# Shaping a minibinder against a Clostridiaceae POU-specific domain-containing protein

The starting design is a 91-residue minibinder that lays three helices against a helical surface of its target, a POU-specific domain-containing protein from Clostridiaceae.

Target sequence (possibly a single domain): MLKTFYDPAVEQKGIEKGIEKGIEKGRKEGLLQGLEKLLGIKFSDTSYMSRIKKIEDEDTLNSLFEDVIKSNSIEEFKEKLKQRKLN

Starting binder: SKEEKEIREVIKNLIKTLELEAEIVEAHPDSEELKNKFKMYLYAYKLFLNALEKVFVKGGKDEDFDELQKKLDEKMKLEKEFKKAQIKALQ

Helix 1 of the binder runs along the target from Ile23 to Gln33. Helix 2 covers hydrophobic target residues Leu38, Phe65 and Ile69, and helix 3 borders that patch, forming salt bridges with target Glu66 and Lys70.

All structures and outcomes here come from computed predictions of the interface, not from measurements. Each mutant is compared with its parent sequence, the best design so far. Replacements are always in the binder and carry forward only where stated.

## The hydrophobic patch and its borders

What happens with histidine in place of Phe48 and valine in place of Ile87? Computed binding drops sharply. Phe48 rests against target Phe65 and Ile69, whereas the mutant cannot be placed reliably. Since Ile87 has no lasting target contact, a polar ring in the hydrophobic patch is the likelier cause.

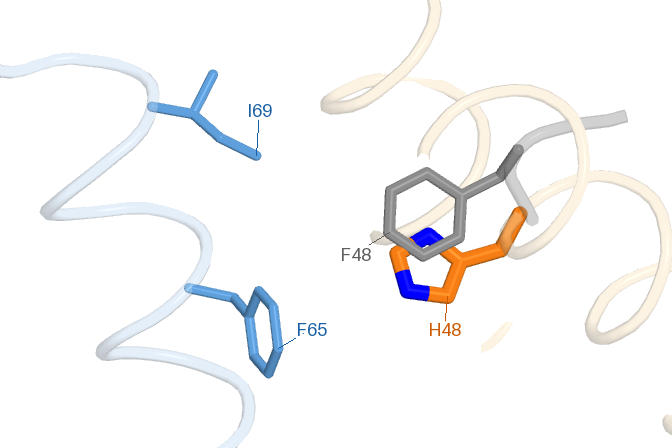
Histidine (orange) in place of Phe48 (gray), with target Phe65 and Ile69 (blue). Throughout, dashed lines are the polar contacts of just the one model drawn; some don't hold up in repeat predictions, and the text doesn't count them.

How does the binder fare with leucine in place of Phe56 and arginine in place of Glu79? It ranks better, and both replacements are kept. In a shifted pose, Leu56 still meets target Lys37 and Leu38 but leaves Gly34. Glu79 sat near a like charge, target Glu66, while Arg79 forms salt bridges with target Glu58 and Asp59, despite nearing target Arg27. Charge pairing plausibly helps, though neither replacement is tested alone.

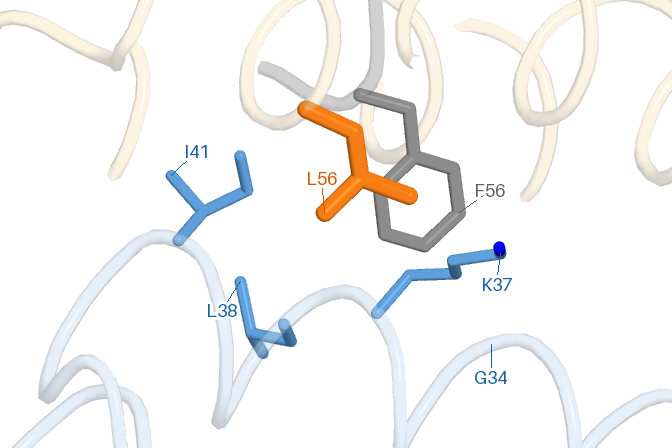
Leucine in place of Phe56, with target Gly34, Lys37, Leu38 and Ile41.

What about leucine in place of Pro29 and phenylalanine in place of Tyr45? The calculation favors this mutant, which becomes the parent sequence. Loop position 29 makes no steady target contact, and either ring at 45 lies against target Arg27 and Leu31. Binder Leu14 gains contact with target Arg27, but the cause of the improvement is unclear.

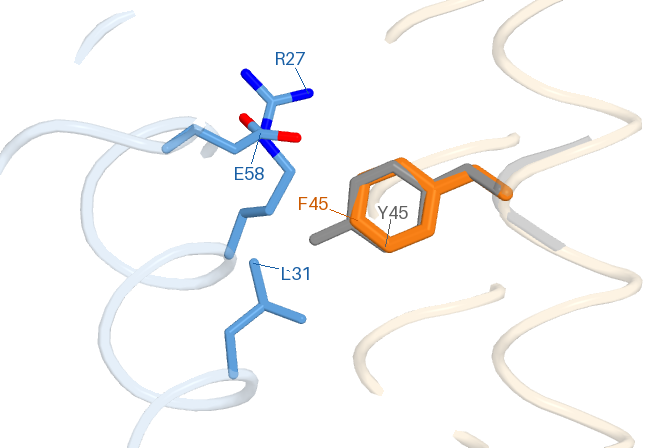
Phenylalanine in place of Tyr45, overlaid on the new pose, with target Arg27, Leu31 and Glu58.

## Helix 1 and the neighboring core

What follows from threonine in place of Val10 and methionine in place of Ile24? Computed binding is essentially unchanged. Both original residues only graze the target. Thr10 hydrogen-bonds to target Gln33 and Met24 meets target Ile19 and Glu20, so added contacts need not bring a net gain.

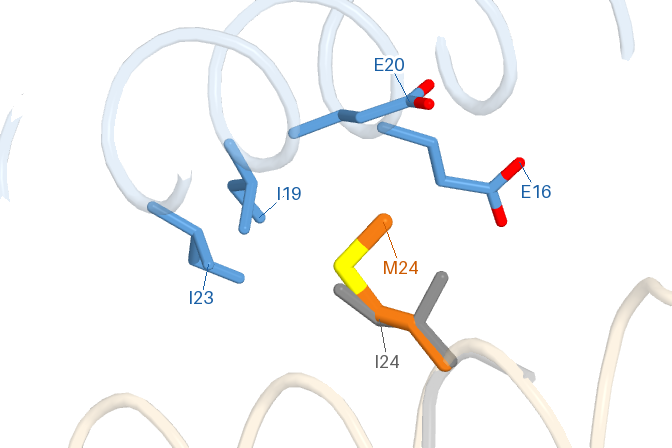
Methionine in place of Ile24, with target Glu16, Ile19, Glu20 and Ile23.

How do aspartate in place of Glu3 and isoleucine in place of Leu68 compare? The pair ranks worse. Neither residue at 3 holds a steady contact, and Ile68 still touches target Ile69, but binder His28 loses its hydrogen bond to target Glu16. The local contacts do not explain the decline.

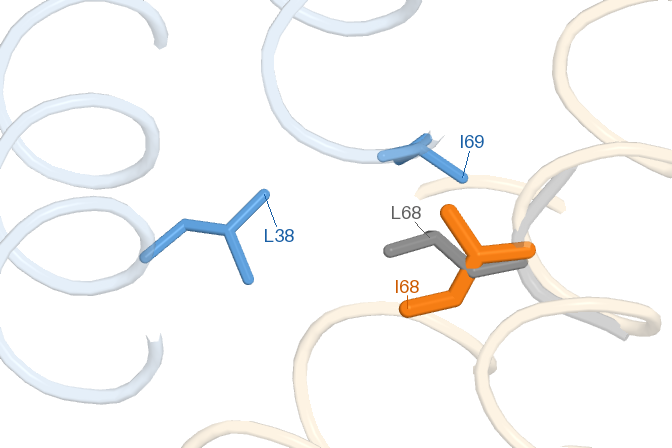
Isoleucine in place of Leu68, with target Leu38 and Ile69.

And tyrosine in place of Glu21, with proline in place of Gly59? This mutant falls far behind in the prediction, with no dependable pose. Glu21 had rested on target Ile23 and paired with target Arg27, a salt bridge tyrosine cannot make. Proline may also strain the loop where Gly59 brushes target Ile41.

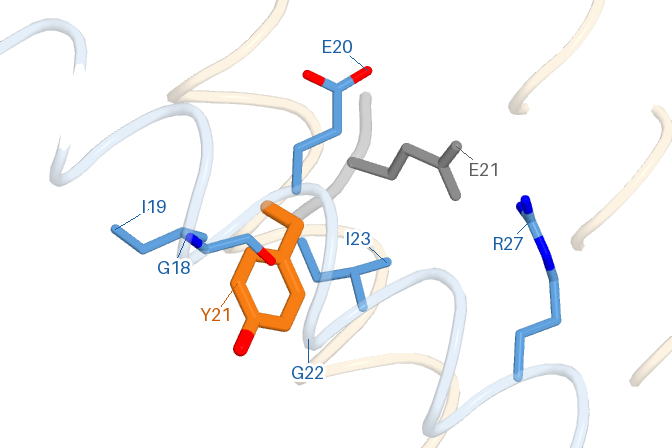
Tyrosine in place of Glu21, overlaid on the parent pose, with target residues including Ile23 and Arg27.

What comes of serine in place of Leu20 and tyrosine in place of Leu56? The mutant is predicted to bind far worse. Ser20 lets go of target Ile23, and Tyr56 trades target Lys37 for Lys42. The pose shifts, parting binder Leu52 from target Phe65. Lost hydrophobic contact at 20, extra bulk at 56, or both could be responsible.

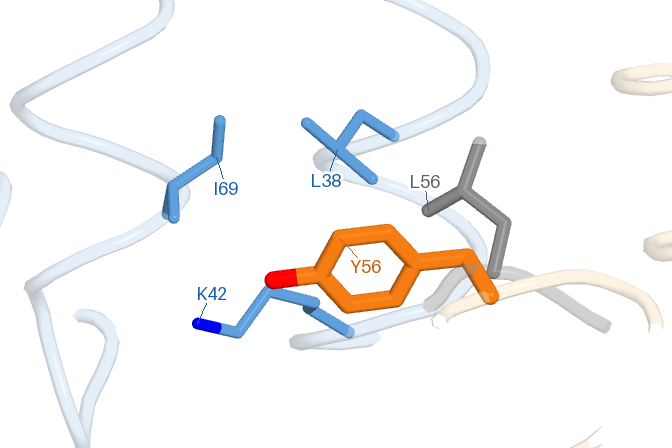
Tyrosine in place of Leu56, overlaid on the new pose, with target Leu38, Lys42 and Ile69.

What does isoleucine in place of Val10 do? Computed binding goes up, and Ile10 is kept. Valine only skimmed target Gly30 and Gln33, whereas isoleucine settles against target Gln33 and Lys37. Its extra carbon probably helps it reach their nonpolar stems.

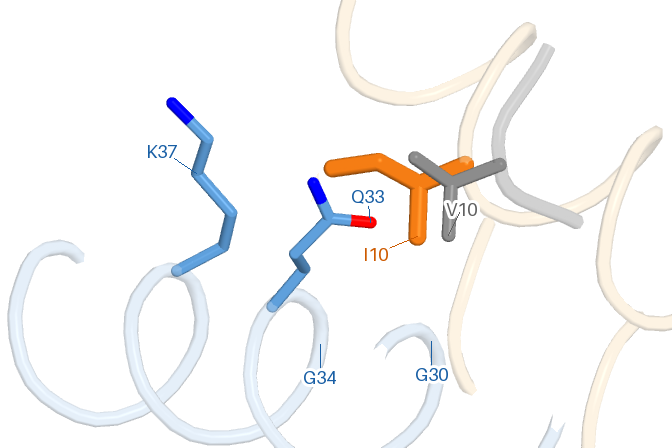
Isoleucine in place of Val10, with target Gly30, Gln33, Gly34 and Lys37.

What about lysine in place of Glu6 and tyrosine in place of His28? The calculation disfavors them. Reversing the charge at 6 removes a salt bridge to target Lys37, while Tyr28 touches target Glu16 without histidine's hydrogen bond. Either loss could matter.

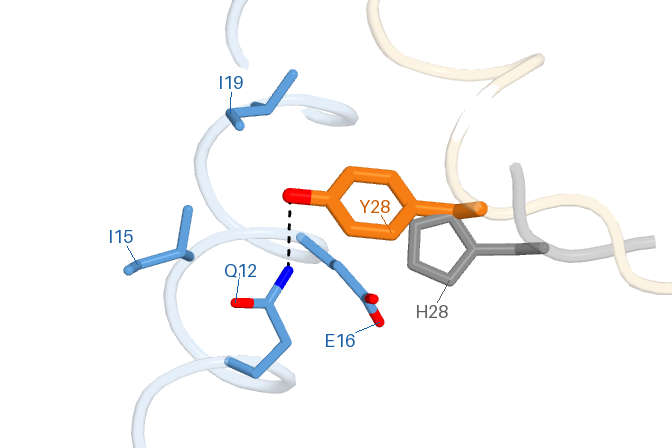
Tyrosine in place of His28, with target Gln12, Ile15, Glu16 and Ile19.

## Around target Arg27 and Leu38

How does phenylalanine in place of Leu18 fare? It ranks far worse. Leucine grazed target Arg27, and the ring now presses on target Gly26 and Arg27. Although helix 3 gains contacts, binder Leu14 loses target Arg27, and binder Thr17 and Leu20 lose target Ile23. The ring seems to displace its neighbors.

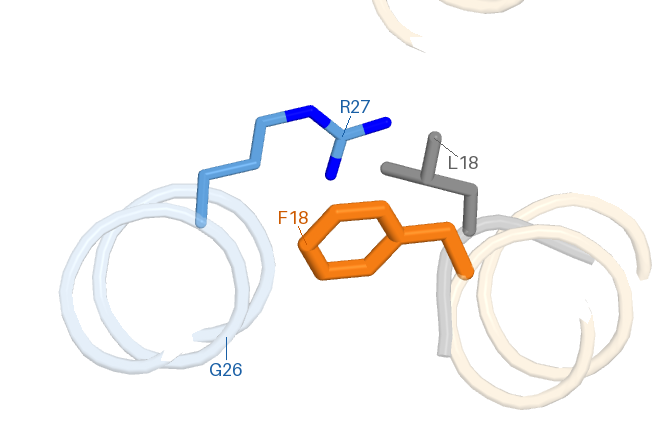
Phenylalanine in place of Leu18, overlaid on the new pose, with target Gly26 and Arg27.

What happens with leucine in place of Phe45? Computed binding goes down. Leucine scarcely reaches target Arg27 and Leu31, which the ring covered, suggesting that this position needs an aromatic side chain's reach and flat face.

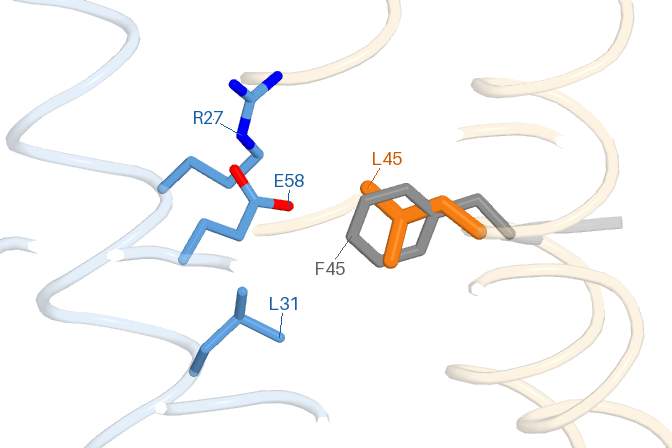
Leucine in place of Phe45, with target Arg27, Leu31 and Glu58.

And phenylalanine in place of Leu14, with tyrosine in place of binder Phe65? The prediction is about level with the parent sequence. Phe14 adds target Leu31 to its contacts, and Tyr65 keeps target Leu38 and Lys42. Binder Glu3, Glu6 and Ile10 lose contacts with target Lys37, perhaps offsetting the addition.

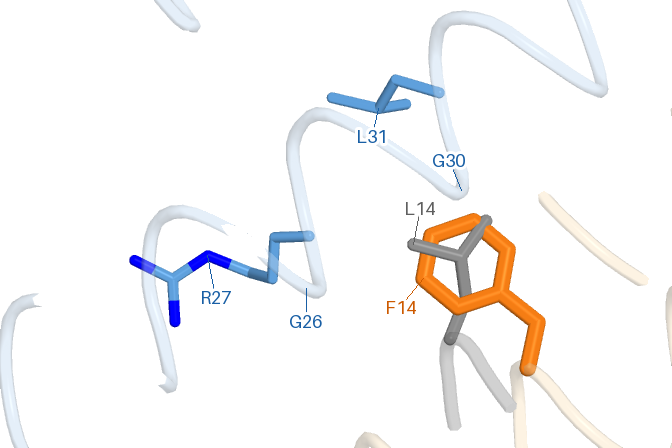
Phenylalanine in place of Leu14, with target Gly26, Arg27, Gly30 and Leu31.

What does tyrosine in place of Leu68 do? It is strongly disfavored by the calculation. Leucine nestles against target Ile69, but the mutant has no reliable placement. A large ring with a polar tip probably fits this hydrophobic spot poorly.

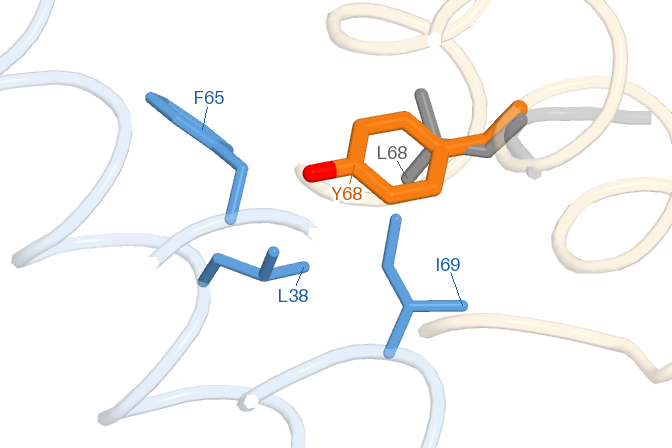
Tyrosine in place of Leu68, overlaid on the parent pose, with target Leu38, Phe65 and Ile69.

How do methionine in place of Leu18 and asparagine in place of Glu21 compare? They come out behind in the prediction. Met18 makes no lasting contact, and Asn21 still touches target Ile23 but lacks the salt bridge to target Arg27. Binder Glu3 also loses its bridge to target Lys37. The missing charge is a plausible cause, though not isolated.

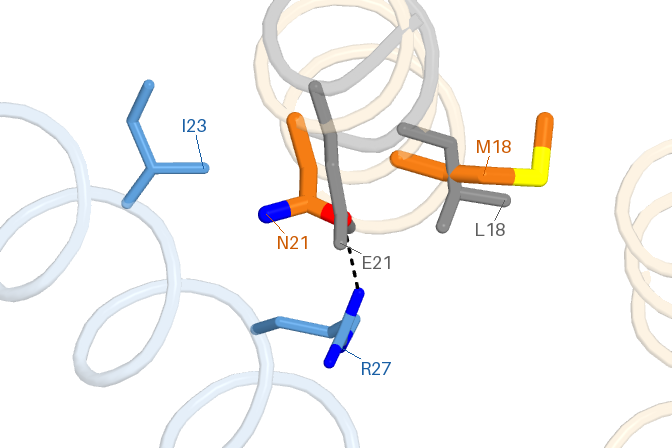
Asparagine in place of Glu21 and methionine in place of Leu18, with target Ile23 and Arg27.

What follows from tyrosine in place of both Phe45 and Phe82? The mutant is predicted to bind better and becomes the parent sequence. Tyr45 keeps target Arg27 and takes over a hydrogen bond to target Glu58 from binder Tyr41. Target Leu31 passes to binder Leu14, and binder Thr17 gains a backbone hydrogen bond to target Arg27. Position 82 has no steady target contact either way. The reverse replacement at 45 was also part of a favored pair, so the hydroxyl alone cannot be credited.

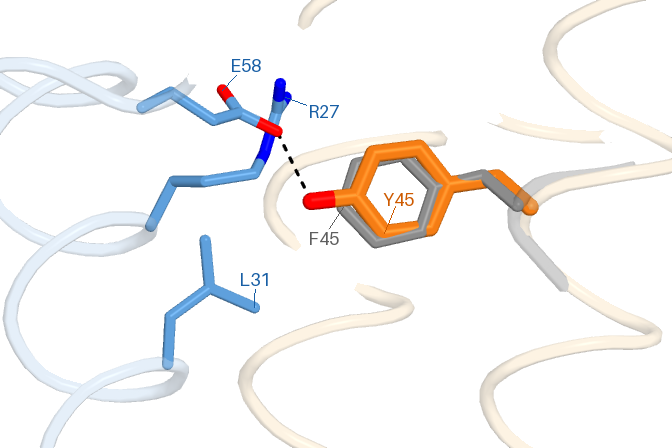
Tyrosine in place of Phe45, with target Arg27, Leu31 and Glu58.

What about arginine in place of Leu56? Computed binding falls steeply, and no trustworthy pose emerges. Leucine lay against target Lys37 and Leu38, so arginine probably brings a positive charge next to a like charge and a nonpolar surface.

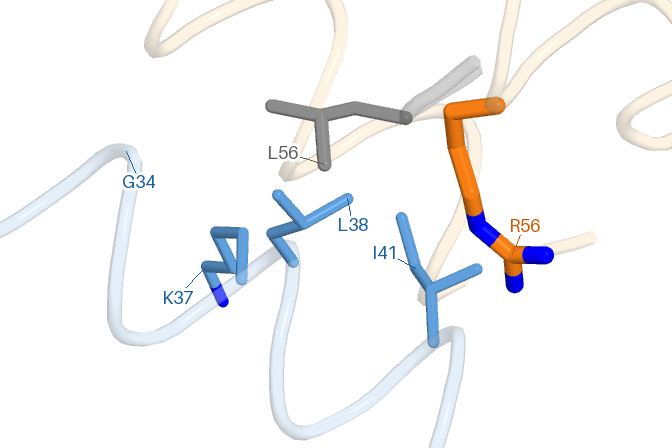
Arginine in place of Leu56, with target Gly34, Lys37, Leu38 and Ile41.

## The whole interface

The best design carries Ile10, Leu29, Leu56, Arg79 and Tyr82, with Tyr45 restored, and is predicted to bind far better than the start, with a confidently modelled interface.

Final binder: SKEEKEIREIIKNLIKTLELEAEIVEAHLDSEELKNKFKMYLYAYKLFLNALEKVLVKGGKDEDFDELQKKLDEKMKLRKEYKKAQIKALQ

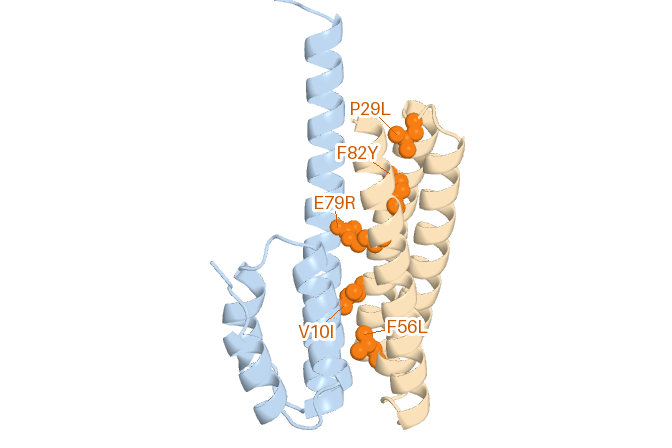
The final complex, with the target pale blue, the binder pale orange and side chains that differ from the start as orange spheres.

The predictions favor a nonpolar core of binder Phe48, Leu52, Leu56 and Leu68 over target Leu38, Phe65 and Ile69. Along helix 1, they favor isoleucine at 10 and retain hydrophobic side chains at 14 and 20. Position 45 does best with an aromatic ring against target Arg27.

Around this core, the favored design matches polar partners: binder Glu6 with target Lys37, binder Glu21 with target Arg27, binder His28 with target Glu16, and binder Arg79 with target Glu58 and Asp59. Support for these comes only from paired replacements.

The clearest choices to avoid, each disfavored on its own, are phenylalanine at 18, leucine at 45, arginine at 56 and tyrosine at 68.